Antibody Fv variants against a DUF1932 domain-containing protein

The target is a DUF1932 domain-containing protein from Streptomyces goshikiensis: MLGTQAMASSILSDPGYLPSVAARAWRWAPEMKDIAETLRAAGLPADMAEAAVAVMSRWEGDKDQYDLELTDVLSHLRSQSD

The starting Fv, numbered sequentially along each chain, is: VH: QVQLVQSGAEVKKPGASVKVSCKASGYNITSHGMVWVRQAPGQGLEWMGDLYPSRDEAFYSENFKGRVTMTRDTSTSTVYMELSSLRSEDTAVYYCARRLPFFEFFDHWGQGTLVTVSS VL: DIQMTQSPSSLSASVGDRVTITCQASQDIYYELSWYQQKPGKAPKLLIYYADNLADGVPSRFSGSGSGQDYTLTISSLQPEDFATYYCLQTFRKPYTFGQGTKLEIK

A model of the two together, with the target as the first chain:
Amino acid sequence: MLGTQAMASSILSDPGYLPSVAARAWRWAPEMKDIAETLRAAGLPADMAEAAVAVMSRWEGDKDQYDLELTDVLSHLRSQSD
Amino acid sequence: QVQLVQSGAEVKKPGASVKVSCKASGYNITSHGMVWVRQAPGQGLEWMGDLYPSRDEAFYSENFKGRVTMTRDTSTSTVYMELSSLRSEDTAVYYCARRLPFFEFFDHWGQGTLVTVSS
Amino acid sequence: DIQMTQSPSSLSASVGDRVTITCQASQDIYYELSWYQQKPGKAPKLLIYYADNLADGVPSRFSGSGSGQDYTLTISSLQPEDFATYYCLQTFRKPYTFGQGTKLEIK
Repeated sequence: MLGTQAMASSILSDPGYLPSVAARAWRWAPEMKDIAETLRAAGLPADMAEAAVAVMSRWEGDKDQYDLELTDVLSHLRSQSD
Repeated sequence: QVQLVQSGAEVKKPGASVKVSCKASGYNITSHGMVWVRQAPGQGLEWMGDLYPSRDEAFYSENFKGRVTMTRDTSTSTVYMELSSLRSEDTAVYYCARRLPFFEFFDHWGQGTLVTVSS
Repeated sequence: DIQMTQSPSSLSASVGDRVTITCQASQDIYYELSWYQQKPGKAPKLLIYYADNLADGVPSRFSGSGSGQDYTLTISSLQPEDFATYYCLQTFRKPYTFGQGTKLEIK
């Protein structure tokens, strides 16, 4: 999941990046959920994994929508997203 | 050492199904995803779909219109790809390849399985 | 679908040459690009992931660069074992698509 320093810097300057993350989050949420379940079954902290699932799940409605505006995808992270 | 060993070549008629196996060794197959890629004779590579780590869920290329199914048998460390309603244009070498969770690049590949579809 | 256009489709080069292969996406793919090497009768082998990261066990003469729509694979000093077909792959948007391939031959 981690990019290079050069890639991270370029991504942050592009307003299309976060919308693309929202559009793709559906790919990763199931894998993060499985990690959280494994951690809990082992008696290990699952807090970070569960937080990631929660964020990614708020973008389920954005699946494969690569052209949304940055402000739209940020608004979908709010607890009362319509 | 990570190894992916695929089942042998198959000859099929149009309309049949084929099920290709990919036996993994050197890692726990529930720790990584498995992708399938095919290559028609003399042509390039085509991604078919991706089976998630540790679950019976996959996502597929729409180019196959629901004809492809990917499954796993953890007791034999084997992943399967089944392609139904075969057509002559499905003649290709089919590869399995491993991917890390969250990443979409394929770090280890099987040797390939030739599937020939002819009347 | 995102089209991936590789250039050139084929080229001839000598051992020791510097070789550059390019891959152009039909839209921005945000570094979601990897490079593979395939020799006749063999499976592809991962060379580069996330545009510029060298995969484990790959010689340092291979490097990747690029951003946006334009990505490059470079071989700094060609060796006999590097004669193969090279493919880029975008994994930004489904379906994931490979370039058409670049065949690198001995001159």

All structures and outcomes are computed predictions, and none is measured in the laboratory.

Heavy-chain S54T + F59L + P101A with light-chain R93I is predicted to bind worse than the starting Fv. There, the four original residues meet target D34, W26, E31 (marginally) and Y66, respectively. The variant cannot be placed reliably on the target, so the cause is unresolved.

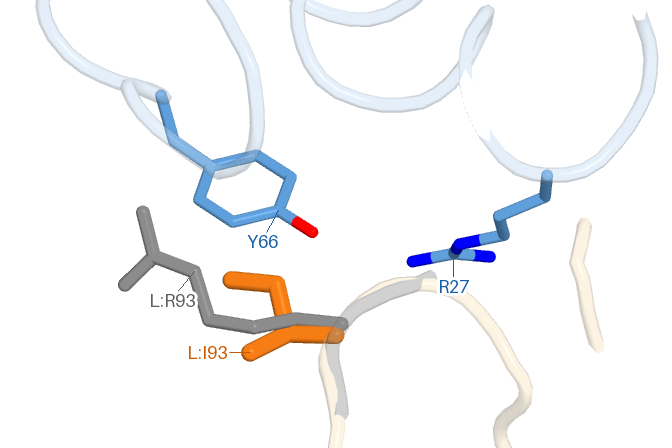
Light-chain R93I is shown with the old side chain in gray, the new one in orange, and target R27 and Y66 in blue. In every panel, a dashed line is a polar contact in that particular model; the description keeps to bonds found in a majority of the models.

Heavy-chain R55T with light-chain Y31F + T91I is computed to be unfavorable. Threonine cannot reproduce the salt bridge from heavy-chain R55 to target D34, a plausible cost, although no dependable pose emerges to support this.

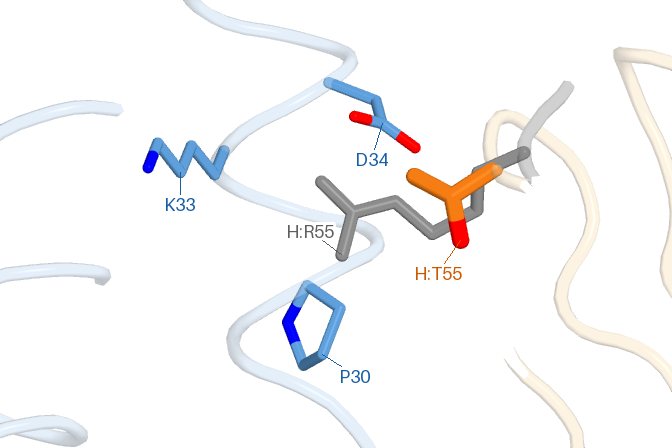
Heavy-chain R55T is overlaid on the earlier pose, beside target P30, K33 and D34.

Heavy-chain Y52R with light-chain Y30K + K94F is predicted to bind better and becomes the parent sequence. Light-chain K30 replaces a hydrogen bond to target D14 with a salt bridge, and F94 extends the packing on target W26 to R27. Heavy-chain R52 only grazes target R27, but heavy-chain E104 gains a salt bridge to it and a hydrogen bond to target W28. Charge pairing and aromatic packing may both contribute.

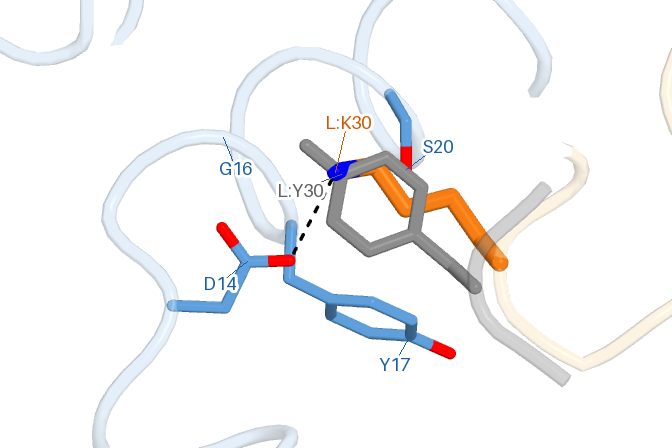
Light-chain Y30K is shown with target D14, Y17 and S20.

Heavy-chain F102L with light-chain T91I + F92I is predicted to be damaging. The leucine still lies against target W28 and M32 but loses M56 and the backbone hydrogen bond to E31. Light-chain I92 no longer reaches target S20, suggesting that these smaller side chains fill the sites less well.

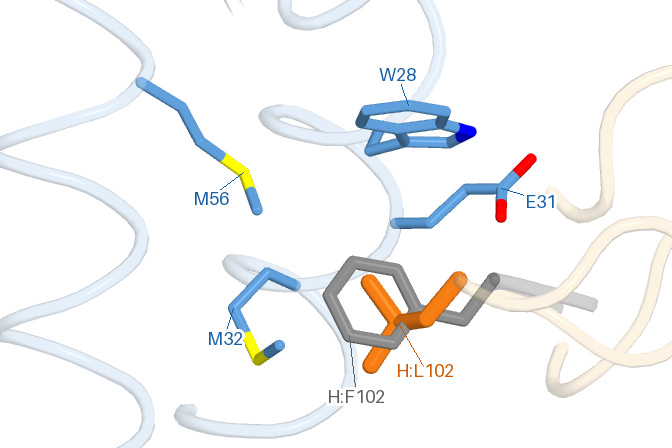
Heavy-chain F102L is shown with target W28, E31, M32 and M56.

Heavy-chain F102I with light-chain Y31M + F92M + R93K is predicted to bind worse. Light-chain M31 gives up the tyrosine's contacts with target M7, S10 and I11, while M92 retains only target Y66. The Fv shifts and the salt bridge to target D14 breaks, so the cost may be widely spread.

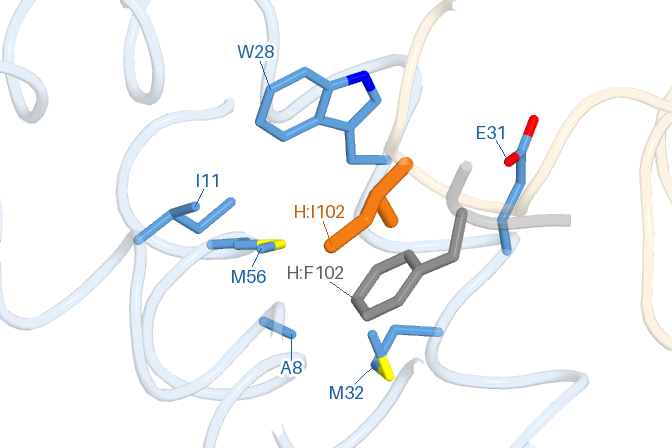
Heavy-chain F102I is shown with target A8, W28, E31 and M32.

Heavy-chain S54K with light-chain D52L is computed to be favorable and is carried forward. Both positions move from marginal contact to packing, the lysine on target D34 and the leucine on target G3 and M7. A positive charge plausibly suits the aspartate, and a nonpolar side chain the methionine, but their contributions cannot be separated.

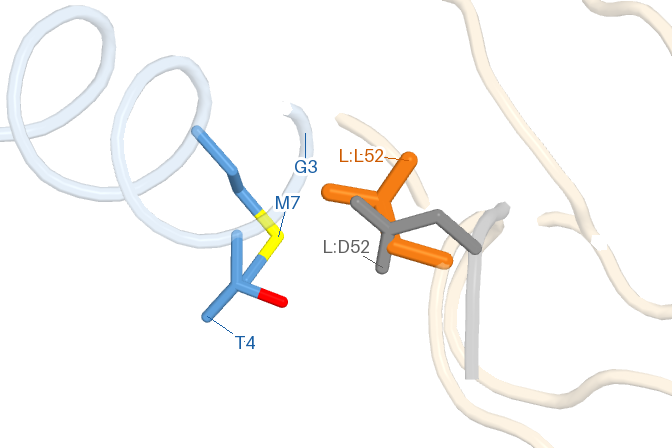
Light-chain D52L is shown with target G3, T4 and M7.

Heavy-chain R99F + E104L with light-chain K30N is predicted to bind far worse than this new parent sequence. The mutations remove salt bridges to target E31, R27 and D14, respectively. The neutral replacements offer some packing, apparently too little to compensate on this charged surface.

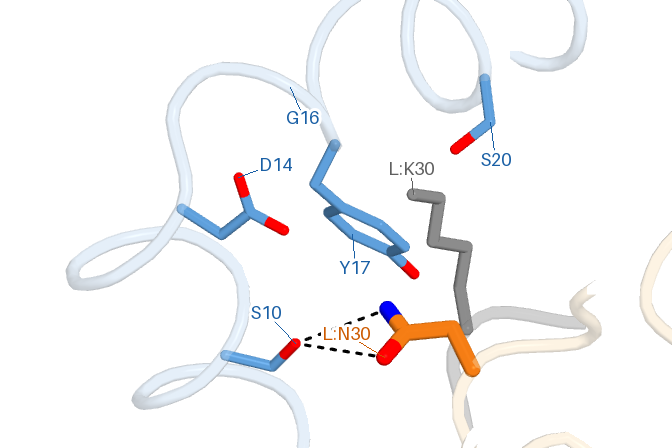
Light-chain K30N is shown with target D14, Y17 and S20.

Heavy-chain R52Y + P53V + F106Y with light-chain F94L is predicted to be strongly damaging. In the current parent sequence, heavy-chain R52 pairs with target E31 and hydrogen-bonds to the backbone of target W26 and R27. Tyrosine exchanges these bonds for one to target D34. Light-chain L94 also leaves target W26 and R27, and the Fv moves, perhaps because both holds on this helix weaken.

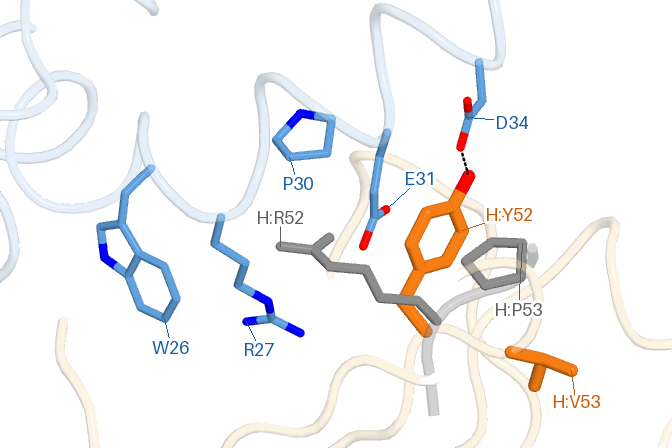
Heavy-chain R52Y + P53V is shown with target W26, R27, E31 and D34.

Light-chain T91S + F92L is computed to be highly unfavorable. Serine loses the backbone hydrogen bond to target R27, and leucine keeps target R24 and Y66 but not S20. The salt bridge to target D14 also disappears, suggesting that modest CDR-L3 changes can disturb CDR-L1.

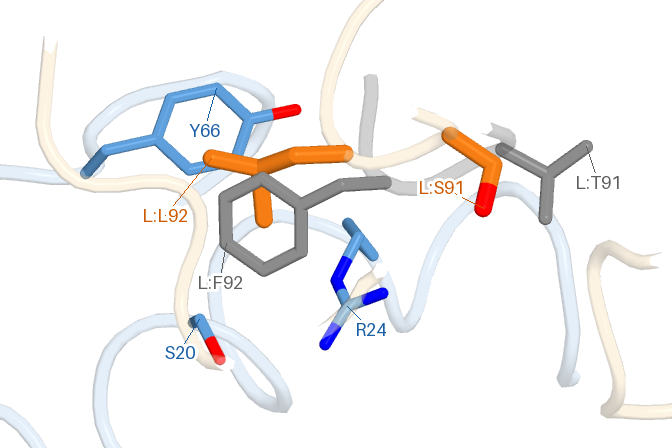
Light-chain T91S + F92L is shown with target S20, R24 and Y66.

Heavy-chain R52K with light-chain Y31F is predicted to bind worse. Lysine preserves the salt bridge to target E31 but lacks arginine's bonds to the target backbone. Phenylalanine loses the hydrogen bond to target S10 and contact with I11. Conserving charge and aromaticity thus seems insufficient without the guanidinium and hydroxyl groups, though either loss could dominate.

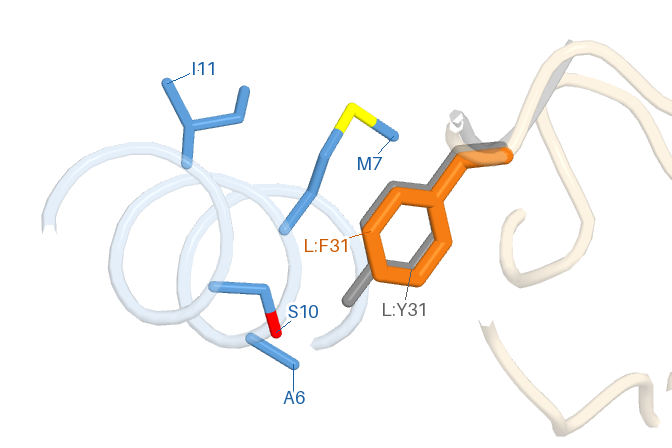
Light-chain Y31F is shown with target M7, S10 and I11.

Heavy-chain R52Y + P101S with light-chain K30Y + F92L is predicted to bind much worse. The tyrosines rest against target E31 and D14, where the basic residues form salt bridges, and heavy-chain E104 loses its pairing with target R27. A new hydrogen bond from the serine to target E31 apparently cannot offset these losses.

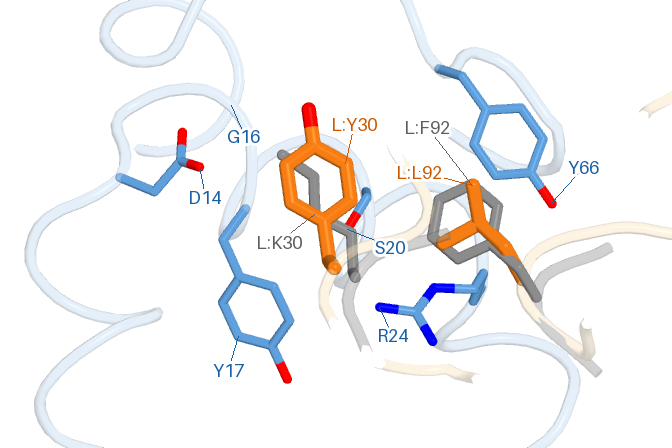
Light-chain K30Y + F92L is shown with target D14, Y17, R24 and Y66.

Heavy-chain R52Q + F102H with light-chain Y50R + F92Y is computed to be strongly unfavorable. Glutamine forfeits the salt bridge to target E31, the more polar histidine keeps only target M32, and arginine leaves target M7. Light-chain Y92 preserves the phenylalanine's contacts, making it a less likely cause.

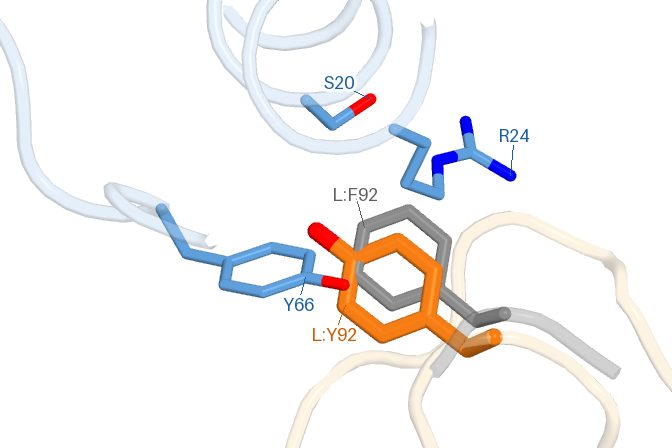
Light-chain F92Y is shown with target S20, R24 and Y66.

Light-chain E32W + F92W is predicted to be severely damaging. Light-chain W32 touches target Y17, S20, R24 and W28 but sacrifices the salt bridge to R24. The Fv is displaced, which suggests that the two bulky rings fit poorly together despite the broader contact.

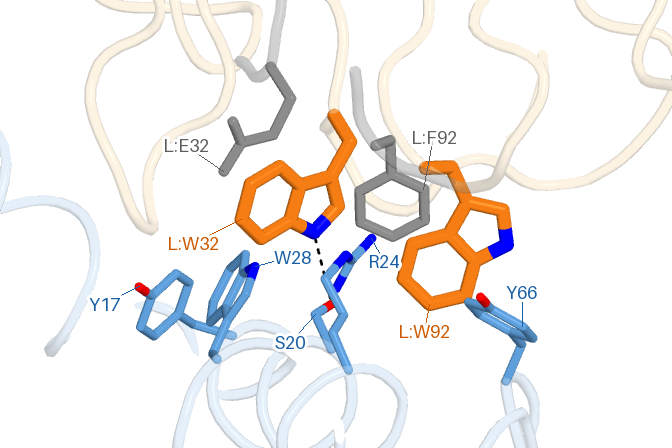
Light-chain E32W + F92W is shown with target Y17, S20, R24 and W28.

Heavy-chain R99S with light-chain Y50G + T91P + F92N is predicted to bind worse. A salt bridge to target E31 disappears, as do the light-chain backbone hydrogen bonds to target R27. Removing two aromatic rings also reduces packing on target M7, S20, R24 and Y66, and the pose changes. Any of these losses may contribute.

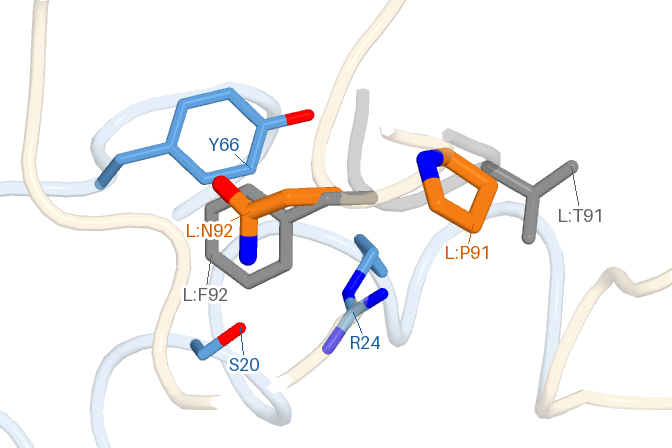
Light-chain T91P + F92N is shown with target S20, R24 and Y66.

Heavy-chain R52A + R55F + F59Y with light-chain L52Q is computed to be very unfavorable. It removes two arginines that pair with target E31 and D34, a likely cost, but the modelled complex is too uncertain to reveal the new contacts.

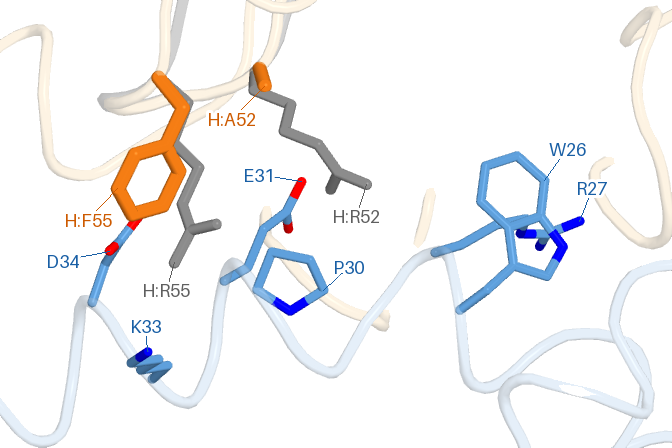
Heavy-chain R52A + R55F is overlaid on the earlier pose, beside target P30, E31 and D34.

Heavy-chain I29F + P101R + F102M with light-chain Y96A is predicted to be advantageous and becomes the parent sequence. Heavy-chain R101 keeps contact with target I35 and adds packing on E31. The flexible M102 beside it loses target M56 but lies against W28, E31 and M32, retaining the backbone hydrogen bond to E31. The other two new residues make no lasting target contact, so the gain may come from CDR-H3, though no variant isolates it.

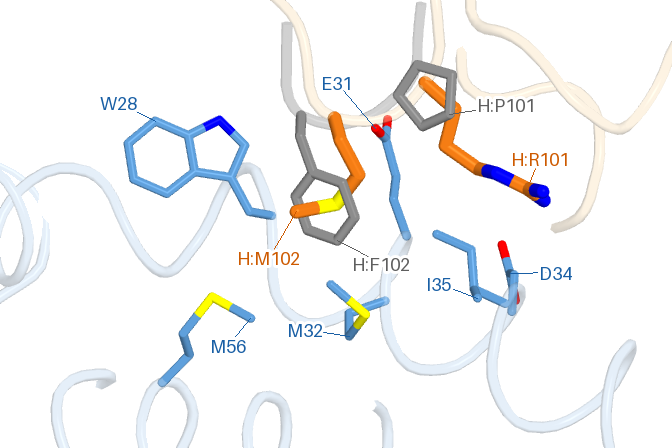
Heavy-chain P101R + F102M is shown with target W28, E31, M32 and I35.

Light-chain L52I + N53P is predicted to be tolerated, with essentially no change, and is not carried forward. Isoleucine loses target G3 but keeps M7, and the replaced asparagine only brushes target T4. Nonpolar contact with the methionine may suffice here.

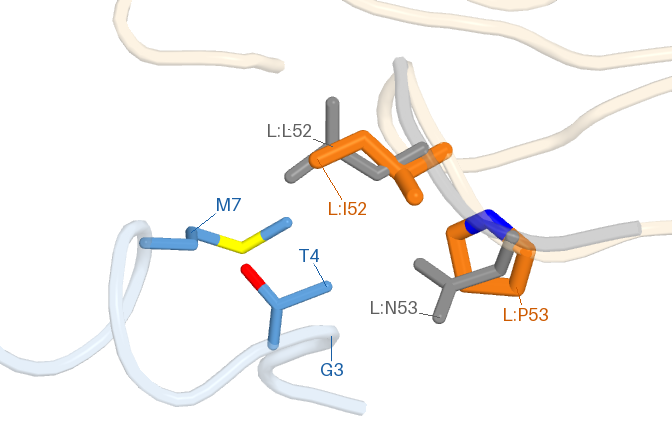
Light-chain L52I + N53P is shown with target G3, T4 and M7.

Heavy-chain E57W with light-chain F94G is predicted to bind far worse. Tryptophan makes new contacts with target W26, R27 and P30, while glycine removes the phenylalanine's packing on W26 and R27. The added ring apparently cannot replace the lost one, and it may also crowd heavy-chain R52, which leaves target P30.

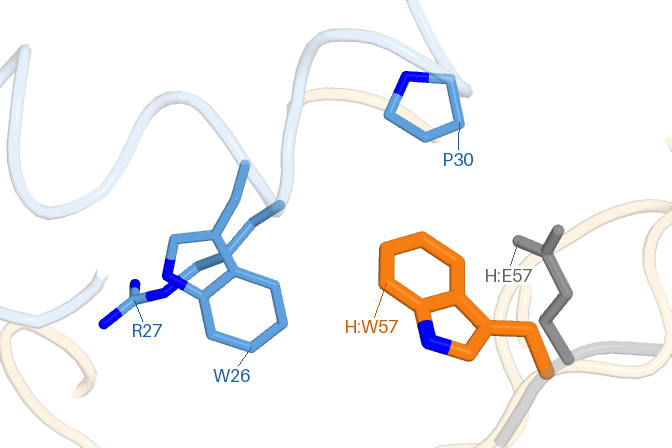
Heavy-chain E57W is shown with target W26, R27 and P30.

The best design combines heavy-chain I29F + Y52R + S54K + P101R + F102M with light-chain Y30K + D52L + K94F + Y96A. It has a confidently modelled interface and is predicted to bind far better than the starting Fv.

Its sequence is: VH: QVQLVQSGAEVKKPGASVKVSCKASGYNFTSHGMVWVRQAPGQGLEWMGDLRPKRDEAFYSENFKGRVTMTRDTSTSTVYMELSSLRSEDTAVYYCARRLRMFEFFDHWGQGTLVTVSS VL: DIQMTQSPSSLSASVGDRVTITCQASQDIKYELSWYQQKPGKAPKLLIYYALNLADGVPSRFSGSGSGQDYTLTISSLQPEDFATYYCLQTFRFPATFGQGTKLEIK

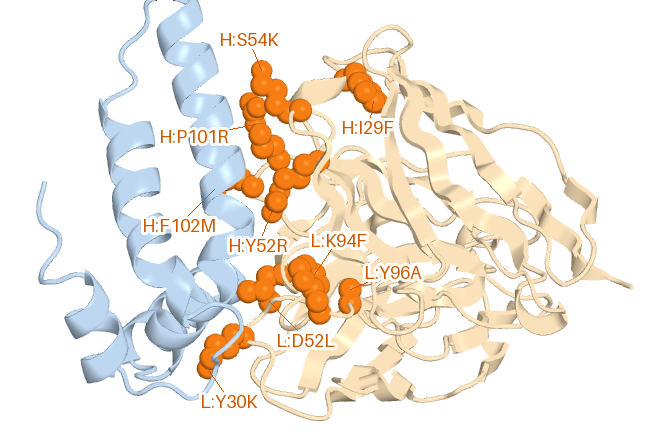
The final complex shows the target in pale blue, the Fv in pale orange and the mutated side chains as orange spheres.

The predictions favor a binder that complements the target's charges. Heavy-chain R52 and R99 pair with target E31, with R52 also bonding to the target backbone, while heavy-chain K54 and R55 meet target D34 and light-chain K30 pairs with target D14. Conversely, light-chain E32 and heavy-chain E104 supply acidic partners for target R24 and R27.

Around these pairs, the favored packing comes from heavy-chain M102 on target W28 and M32, light-chain F92 on target S20, R24 and Y66, and light-chain F94 on target W26 and R27. Light-chain Y31 and an aliphatic residue at light-chain position 52 cover target M7, and light-chain T91 keeps a backbone hydrogen bond to target R27. Although every comparison involves several mutations, the predictions argue against removing the salt bridges, shrinking the light-chain phenylalanines or crowding target R24 with tryptophans.